Reshaping a minibinder against DNA polymerase subunit beta

The starting design is a helical minibinder of 91 residues that rests its second and third helices against DNA polymerase subunit beta from Selenomonas. Every structure and binding outcome described here is computed, and none is measured.

The target, possibly one domain of the full protein: MKKFDRRLESIRPDLNNFIGMLKDIYGTALKRVILFGSYARGDEHEGSDIYILLLLDMTEEEIRAKRSRLSEARFELDKTEPLLDIQPVTVSLSRFLHWKDIHPFYRNVVKEGVSLYEAA

The starting design: MTDEEALEELIKLSAQQLEVVKKLLDMINKGDFDKEKVKEIIFEFFKIQYKMEDIINDYDSLEGSKLLVKARKDFFRYLLKKYYELKEENQ

A model of the two together, with the target as the first chain:
């Protein structure tokens, strides 16, 4: 069983390593990391992107100020795992809470999302 | 920089990135599996990719370019997959 992984289980170590980098970037402002899209539904294929939503207790300006650090983390992963396409989507916690029951995108994240990390 | 200058820079970066894609295609066509060469190609491709993404994120007028930049990345990953498949067949 350990040798036969679903594609999500095969990428979990890389996801956990990337989440470690995110915690270094955002500290206590990183509230949740939510997997969504095909990997969350279980209908991914080999070429599917891996979408994760980052819930950040930060203003939009503060999130923008951290963009280069996020890009550096993504670049480090791409240098070592270039076939792995992790697509982080940053969202302020206030924007998520405002739209989660209204906007189709956020409703889908609430409906199908798989929590990969939650702050205490 | 102005929106026009940002678009010009994006076009210039896209052309440079295409040259990197052509290097990978050349390696595939020649059956060149030099590990250090492909590492340099990967580095160059993604270095340019993130520069383009940074420009697009700073200029609302360039939002429509996100799809094209992503399509280029998807194509590069497809070529990399083909490169590694050919390498395995020759090992």
């Amino acid at each position: 069983m350990k040798k036969f992984d679903r594609r999500l289980e095969s990428i979990r170590p890389d996801l956990n390593n990337f989440i470690g980098m995110l915690k270094d970037i955002y500290g206590t402002a990183l509230k949740r990391v939510i997997l969504f899209g095909s990997y969350a539904r279980g209908d991914e294929h080999e070429g599917s992107d891996i979408y994760i939503l980052l819930l950040l207790d930060m203003t939009e300006e503060e999130i923008r100020a951290k963009r280069s650090r996020l890009s550096e983390a993504r670049f480090e992963l791409d240098k070592t795992e270039p076939l792995l396409d992790i697509q982080p989507v940053t969202v302020s916690l206030s924007r998520f809470l405002h739209w989660k029951d209204i906007h189709p995108f956020y409703r889908n994240v609430v409906k199908e999302g798989v929590s990969l990390y939650e702050a205490a | 920089m102005t929106d026009e200058e940002a678009l010009e820079e994006l076009i210039k970066l896209s052309a440079q990135q295409l040259e990197v894609v052509k290097k990978l295609l050349d390696m595939i066509n020649k059956g060149d599996f030099d590990k250090e060469k492909v590492k340099e190609i990967i580095f160059e491709f993604f270095k340019i990719q993130y520069k383009m993404e940074d420009i697009i994120n700073d200029y609302d007028s360039l939002e429509g370019s996100k799809l094209l930049v992503k399509a280029r990345k998807d194509f590069f990953r497809y070529l990399l997959k083909k490169y590694y498949e050919l390498k395995e067949e020759n090992q």

On the binder's second helix, Phe43, Phe46, Lys47 and Tyr50 gather around target Phe75, and Tyr50 hydrogen-bonds to target Asp78. Further along, binder Glu53 pairs with target Arg74, and binder Asp54 and Asp58 with target Arg67. The third helix offers Lys70, Lys73, Arg77 and Lys81 to an acidic region formed by target Glu46, Asp49 and Asp85, while binder Leu80 and Tyr84 cover the target loop carrying Pro82 and Leu83.

Each trial makes one or more substitutions in the best binder so far, called the template, and is compared with it.

What does Lys81→Arg do on the third helix?

Prediction: The variant is predicted to bind better. The lysine forms a salt bridge with target Glu46. Arginine still lies against Glu46, without that bridge, and also reaches target Leu83. The broader packing may outweigh both the lost bridge and a new approach of binder Glu85 to the like-charged Glu46. This variant becomes the template.

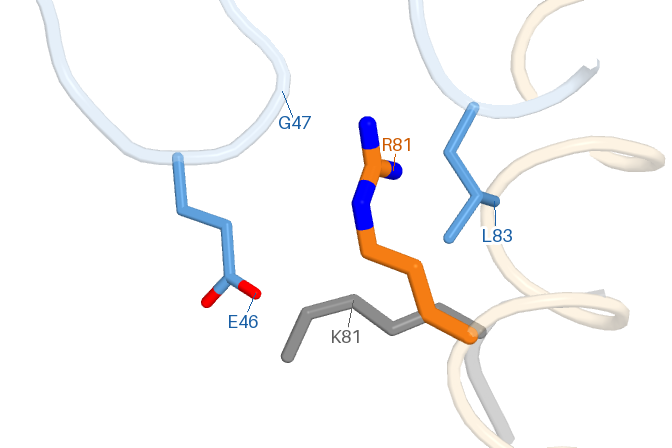
Lys81→Arg, with the old side chain in gray, the new one in orange, and target Glu46, Gly47 and Leu83 in blue. The close-ups each come from a single predicted structure, whose polar contacts are dashed; the text goes by what most predictions agree on, which may be fewer bonds.

How does the template respond to Phe43→Tyr + Glu53→Val + Ser65→Tyr?

Prediction: The combination is favored by the calculation. Tyr43 rests on target Phe75 and Lys79 just as phenylalanine does. Val53 gives up the salt bridge to target Arg74 and only grazes Ser71, and position 65 has no lasting target contact before or after. Nearby, binder Tyr50 gains packing against target Ser71, Asp54 a hydrogen bond to that serine, and Asn57 a backbone hydrogen bond with target Arg67, which loses its bridge to binder Asp58. The second helix may sit more snugly, but no single substitution can be credited. All three enter the template.

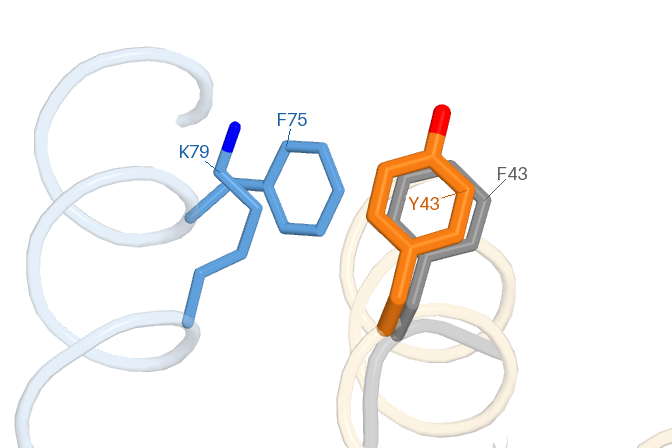
Phe43→Tyr beside target Phe75 and Lys79.

What follows from Asn57→Asp, toward the end of the second helix?

Prediction: Predicted binding is essentially unchanged. Aspartate keeps the asparagine's packing and backbone hydrogen bond with target Arg67, but its charge yields no salt bridge there. Binder Arg77 meanwhile trades some partners, bridging to target Asp49 in place of Asp78. The template keeps Asn57.

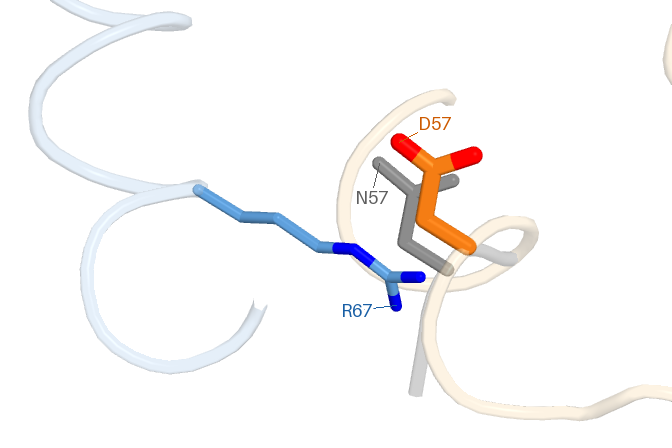
Asn57→Asp beside target Arg67.

How does Arg77→Pro fare in the third helix?

Prediction: This variant is predicted to bind far worse. Arginine forms salt bridges with target Asp78 and Asp85 and hydrogen bonds to the backbone of target Pro82 and Leu84. Proline supplies none of these and merely brushes the loop. Lacking a backbone NH, it may also distort the helix. Binder Lys70 loses its bridge to target Asp85, and a new one from binder Lys73 to target Asp78 evidently cannot compensate. Arg77 stays.

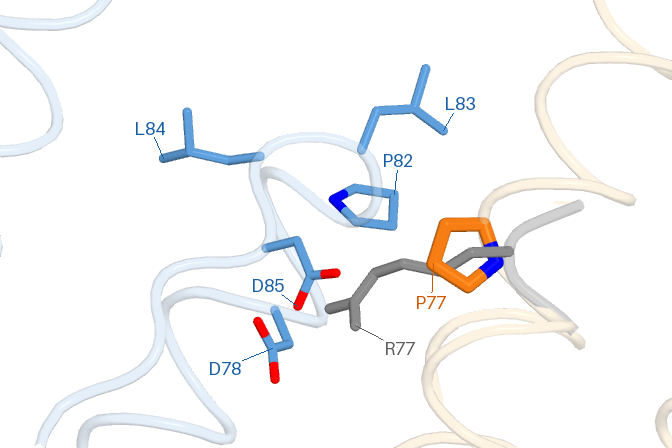
Arg77→Pro with target Asp78, Pro82, Leu83, Leu84 and Asp85.

What is the effect of Phe75→Tyr, at the binder's own position 75?

Prediction: The calculation shows no clear preference. Neither ring at this third-helix position keeps in contact with the target, so the added hydroxyl probably has nothing to offer the interface. The template is retained.

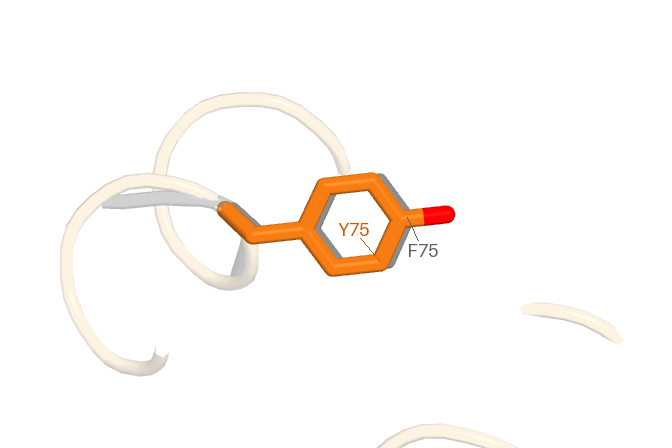
Binder Phe75→Tyr, with no target residue near enough to be drawn.

What happens with Phe46→Ile + Asp54→Tyr + Leu80→Tyr?

Prediction: Predicted binding is greatly reduced. In the template, Phe46 fits against target Phe75, Asp78 and Pro82, Asp54 hydrogen-bonds to target Ser71, and Leu80 covers target Pro82 and Leu83. The variant cannot be placed reliably on the target, so its contacts are unknown. Removing one ring and adding two elsewhere plausibly spoils the fit, though the blame cannot be divided. None of the three is kept.

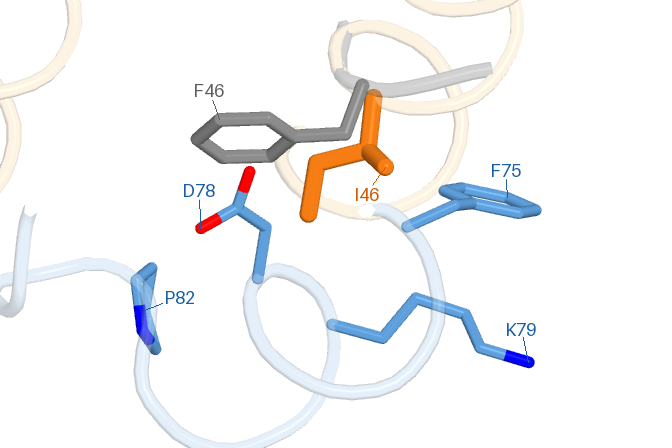
Phe46→Ile, overlaid on the template's pose, with target Phe75, Asp78, Lys79 and Pro82.

What does Tyr50→Trp do in the middle of the second helix?

Prediction: The substitution is predicted to impair binding. Tryptophan still touches target Ser71, Arg74 and Phe75 and hydrogen-bonds to Asp78, though it no longer packs against that aspartate. Binder Asn57 loses its backbone hydrogen bond with target Arg67, binder Asp58 regains its bridge there, and binder Arg77 stops packing against target Pro82. These scattered shifts suggest that the bigger ring nudges the binder out of position. The template keeps Tyr50.

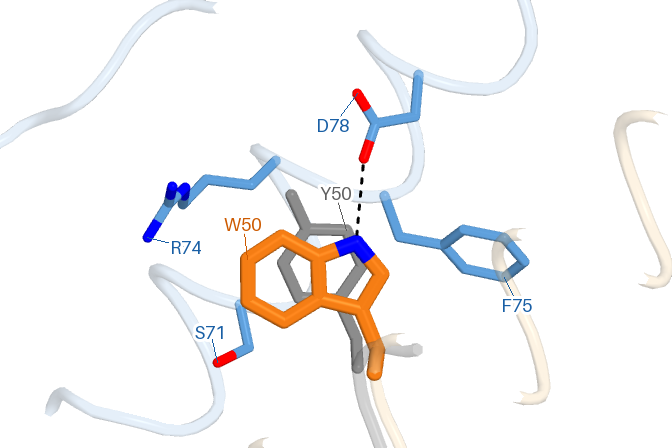
Tyr50→Trp among target Ser71, Arg74, Phe75 and Asp78.

How does the template respond to Lys70→Tyr on the third helix?

Prediction: The change is computed to be strongly unfavorable. Lysine pairs with both target Asp49 and Asp85, whereas the neutral tyrosine finds no stable partner. Binder Arg77 also loses its packing against target Pro82 and its hydrogen bond to the backbone of Leu84. This acidic patch appears to need the positive charge, and Lys70 stays.

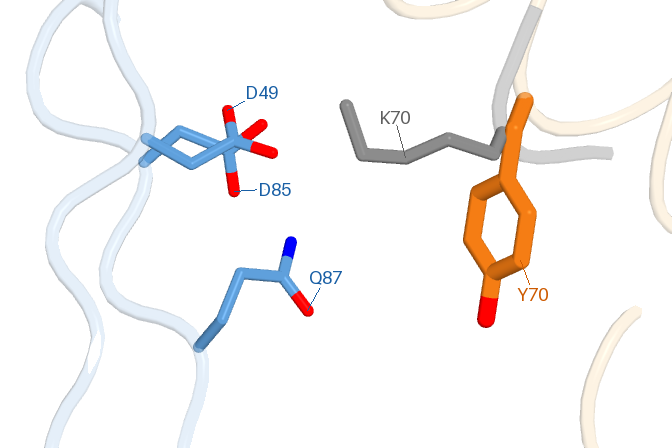
Lys70→Tyr with target Asp49, Asp85 and Gln87.

What comes of Phe46→Leu + Tyr50→Trp + Arg77→Leu?

Prediction: The variant is predicted to bind much worse. No trustworthy arrangement of the complex emerges, so only the old contacts can guide us. Leucine at 46 removes a ring from beside target Phe75, and leucine at 77 cannot form salt bridges with target Asp78 and Asp85. Trp50 is already disfavored alone, but the share of each leucine is unknown. The template is unchanged.

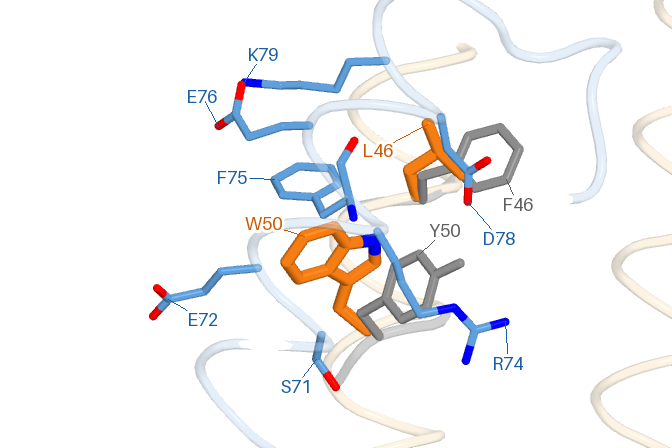
Tyr50→Trp and Phe46→Leu, overlaid on the template's pose, with target residues including Ser71, Arg74, Phe75 and Asp78.

How does Tyr50→Met fare?

Prediction: Predicted binding is about the same. Methionine lies against target Ser71, Glu72 and Phe75, giving up the tyrosine's contacts with target Arg74 and Asp78, hydrogen bond included. Since tryptophan keeps that bond and fares worse, a comfortable fit seems to matter more here than the bond does. Tyr50 remains in the template.

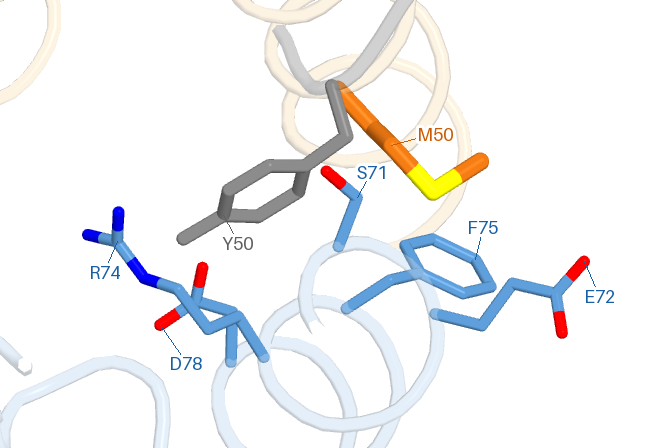
Tyr50→Met among target Ser71, Glu72, Arg74, Phe75 and Asp78.

What is the effect of Lys73→His on the third helix?

Prediction: The substitution is disfavored by the calculation. Lysine has mixed surroundings, bridging to target Asp85 while sitting near the positive target Arg74. Histidine loses both interactions and only skims target Asp85 and Gln87, and binder Arg77 stops packing against target Pro82 and Leu83. The ring may take up room without making a useful contact. It is not carried forward.

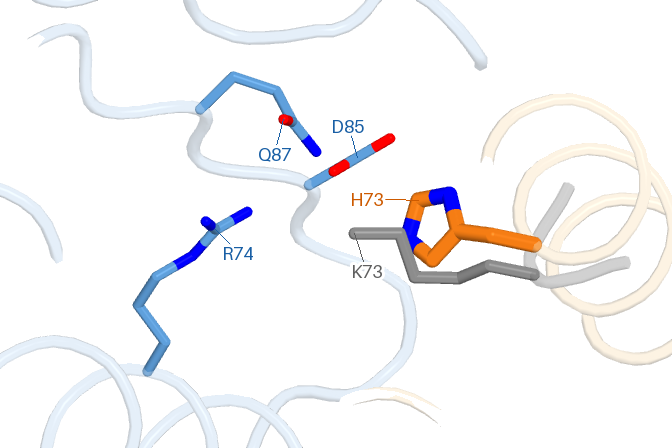
Lys73→His with target Arg74, Asp85 and Gln87.

What is the effect of Lys73→Ser?

Prediction: Predicted binding is improved. Serine makes no persistent target contact, so both the bridge to target Asp85 and the repulsion from target Arg74 disappear. Binder Arg77 again loses its packing against target Pro82 and Leu83, along with its hydrogen bond to the backbone of Leu84. Histidine also removes the repulsion, so the contacts alone do not explain the opposite outcomes. Perhaps serine is small enough to relieve it without crowding its neighbors. This variant becomes the template.

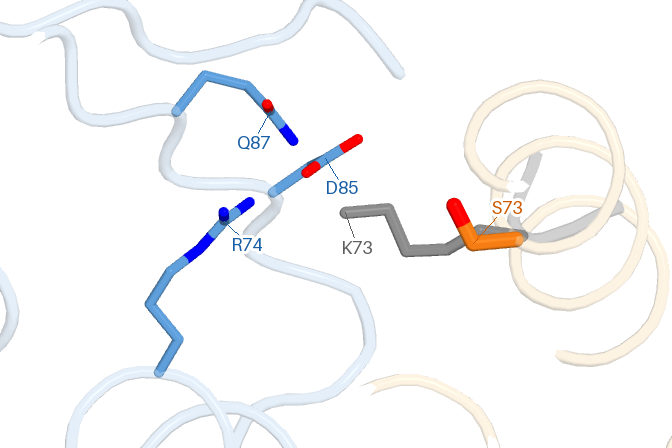
Lys73→Ser with target Arg74, Asp85 and Gln87.

What happens with Glu8→Gln + Lys47→Arg + Asn57→Asp?

Prediction: The set is computed to be roughly neutral. Position 8, on the first helix, stays out of the interface, and Arg47 leans on target Phe75 as lysine does. In this template, Asn57 has backbone hydrogen bonds with target Arg64 and Arg67, and aspartate retains only the contacts with Arg67. The substitutions are not adopted.

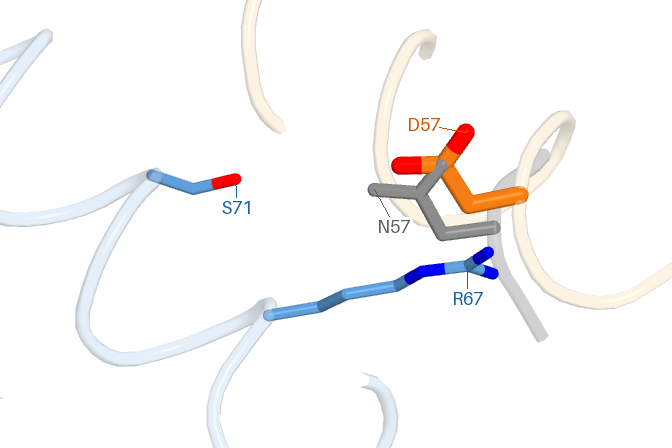
Asn57→Asp near target Arg67 and Ser71.

What follows from Val38→Leu + Asn57→Asp + Asp58→Glu, all on the second helix?

Prediction: The variant is predicted to bind about as well as the template. Neither residue at 38 engages the target. Asp57 again holds target Arg67 and lets go of Arg64, and Glu58 loses the aspartate's faint touch on target Arg64. This edge of the interface seems tolerant of modest changes, and the template stands.

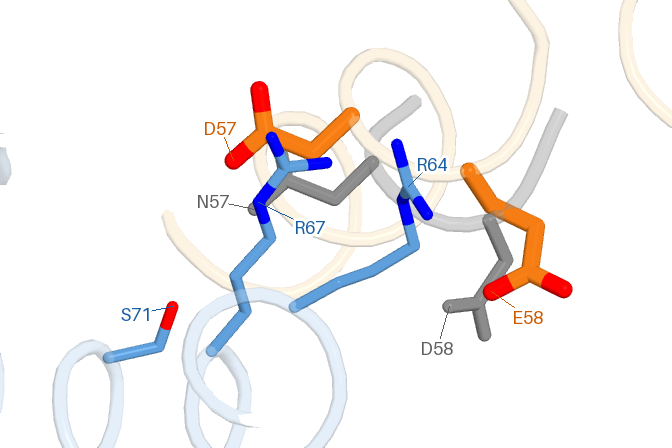
Asn57→Asp and Asp58→Glu near target Arg64, Arg67 and Ser71.

What comes of Arg77→Ala + Arg81→Gly + Tyr84→Ile, all on the third helix?

Prediction: The combination is predicted to impair binding severely. In the template, Arg77 bridges target Asp78 and Asp85, Arg81 lies against target Glu46 and Leu83, and Tyr84 also covers Leu83. The variant's position on the target is too uncertain to read new contacts. The smaller side chains probably strip away much of this surface, and glycine may loosen the helix, but their effects cannot be separated. None is kept.

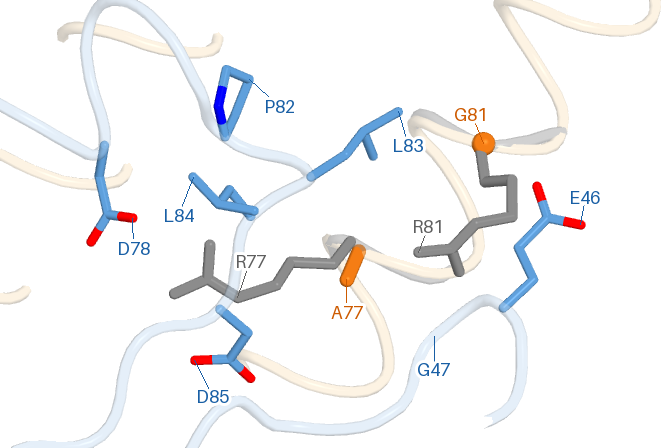
Arg77→Ala and Arg81→Gly, overlaid on the template's pose, with target residues including Glu46, Asp78, Leu83 and Asp85.

What does Lys47→Arg do on its own?

Prediction: Predicted binding is effectively unchanged. Both side chains rest against target Phe75, and both offer a long stem with a positive tip, which probably makes them interchangeable here. The template keeps Lys47.

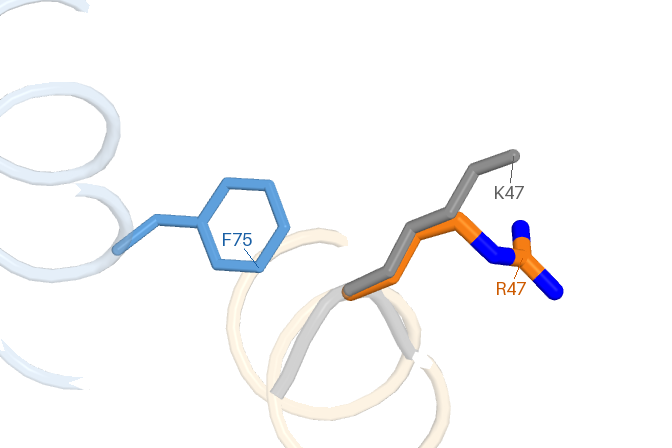
Lys47→Arg beside target Phe75.

The best design overall carries Phe43→Tyr + Glu53→Val + Ser65→Tyr + Lys73→Ser + Lys81→Arg. It is predicted to bind far better than the starting design, and its interface is modelled with confidence.

The final design: MTDEEALEELIKLSAQQLEVVKKLLDMINKGDFDKEKVKEIIYEFFKIQYKMVDIINDYDSLEGYKLLVKARSDFFRYLLRKYYELKEENQ

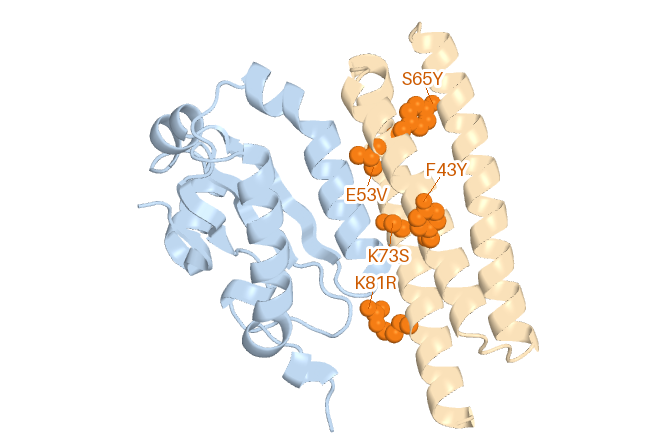
The whole final complex, with the target in pale blue, the binder in pale orange, and side chains that differ from the start as orange spheres.

What, then, does this target want from a binder? Around target Phe75, the predictions favor a well-fitted patch of rings and long side chains, supplied here by binder Tyr43, Phe46, Lys47 and Tyr50. Position 47 accepts lysine or arginine, and position 50 accepts tyrosine or methionine, while the bulkier tryptophan is disfavored. Further along, binder Asp54 and Asn57 make polar contacts with target Ser71 and Arg67, and a negative charge at 57 brings no predicted gain.

Facing target Asp49, Asp78 and Asp85, the predictions favor long, positive side chains at binder positions 70 and 77. The case for Lys70 is the more direct, since Arg77 is replaced alone only by proline. Positive charge is not favored everywhere, however. At binder position 73, near target Arg74, a small neutral serine is preferred to lysine, and lysine to histidine.

Over target Pro82 and Leu83, the favored design lays binder Leu80, Arg81 and Tyr84, with arginine preferred to lysine at 81. The predictions argue against proline at 77, against trading the charge at 70 for a ring, and against reshaping several central contacts at once, as in the combinations that replace binder Phe46 or Arg77.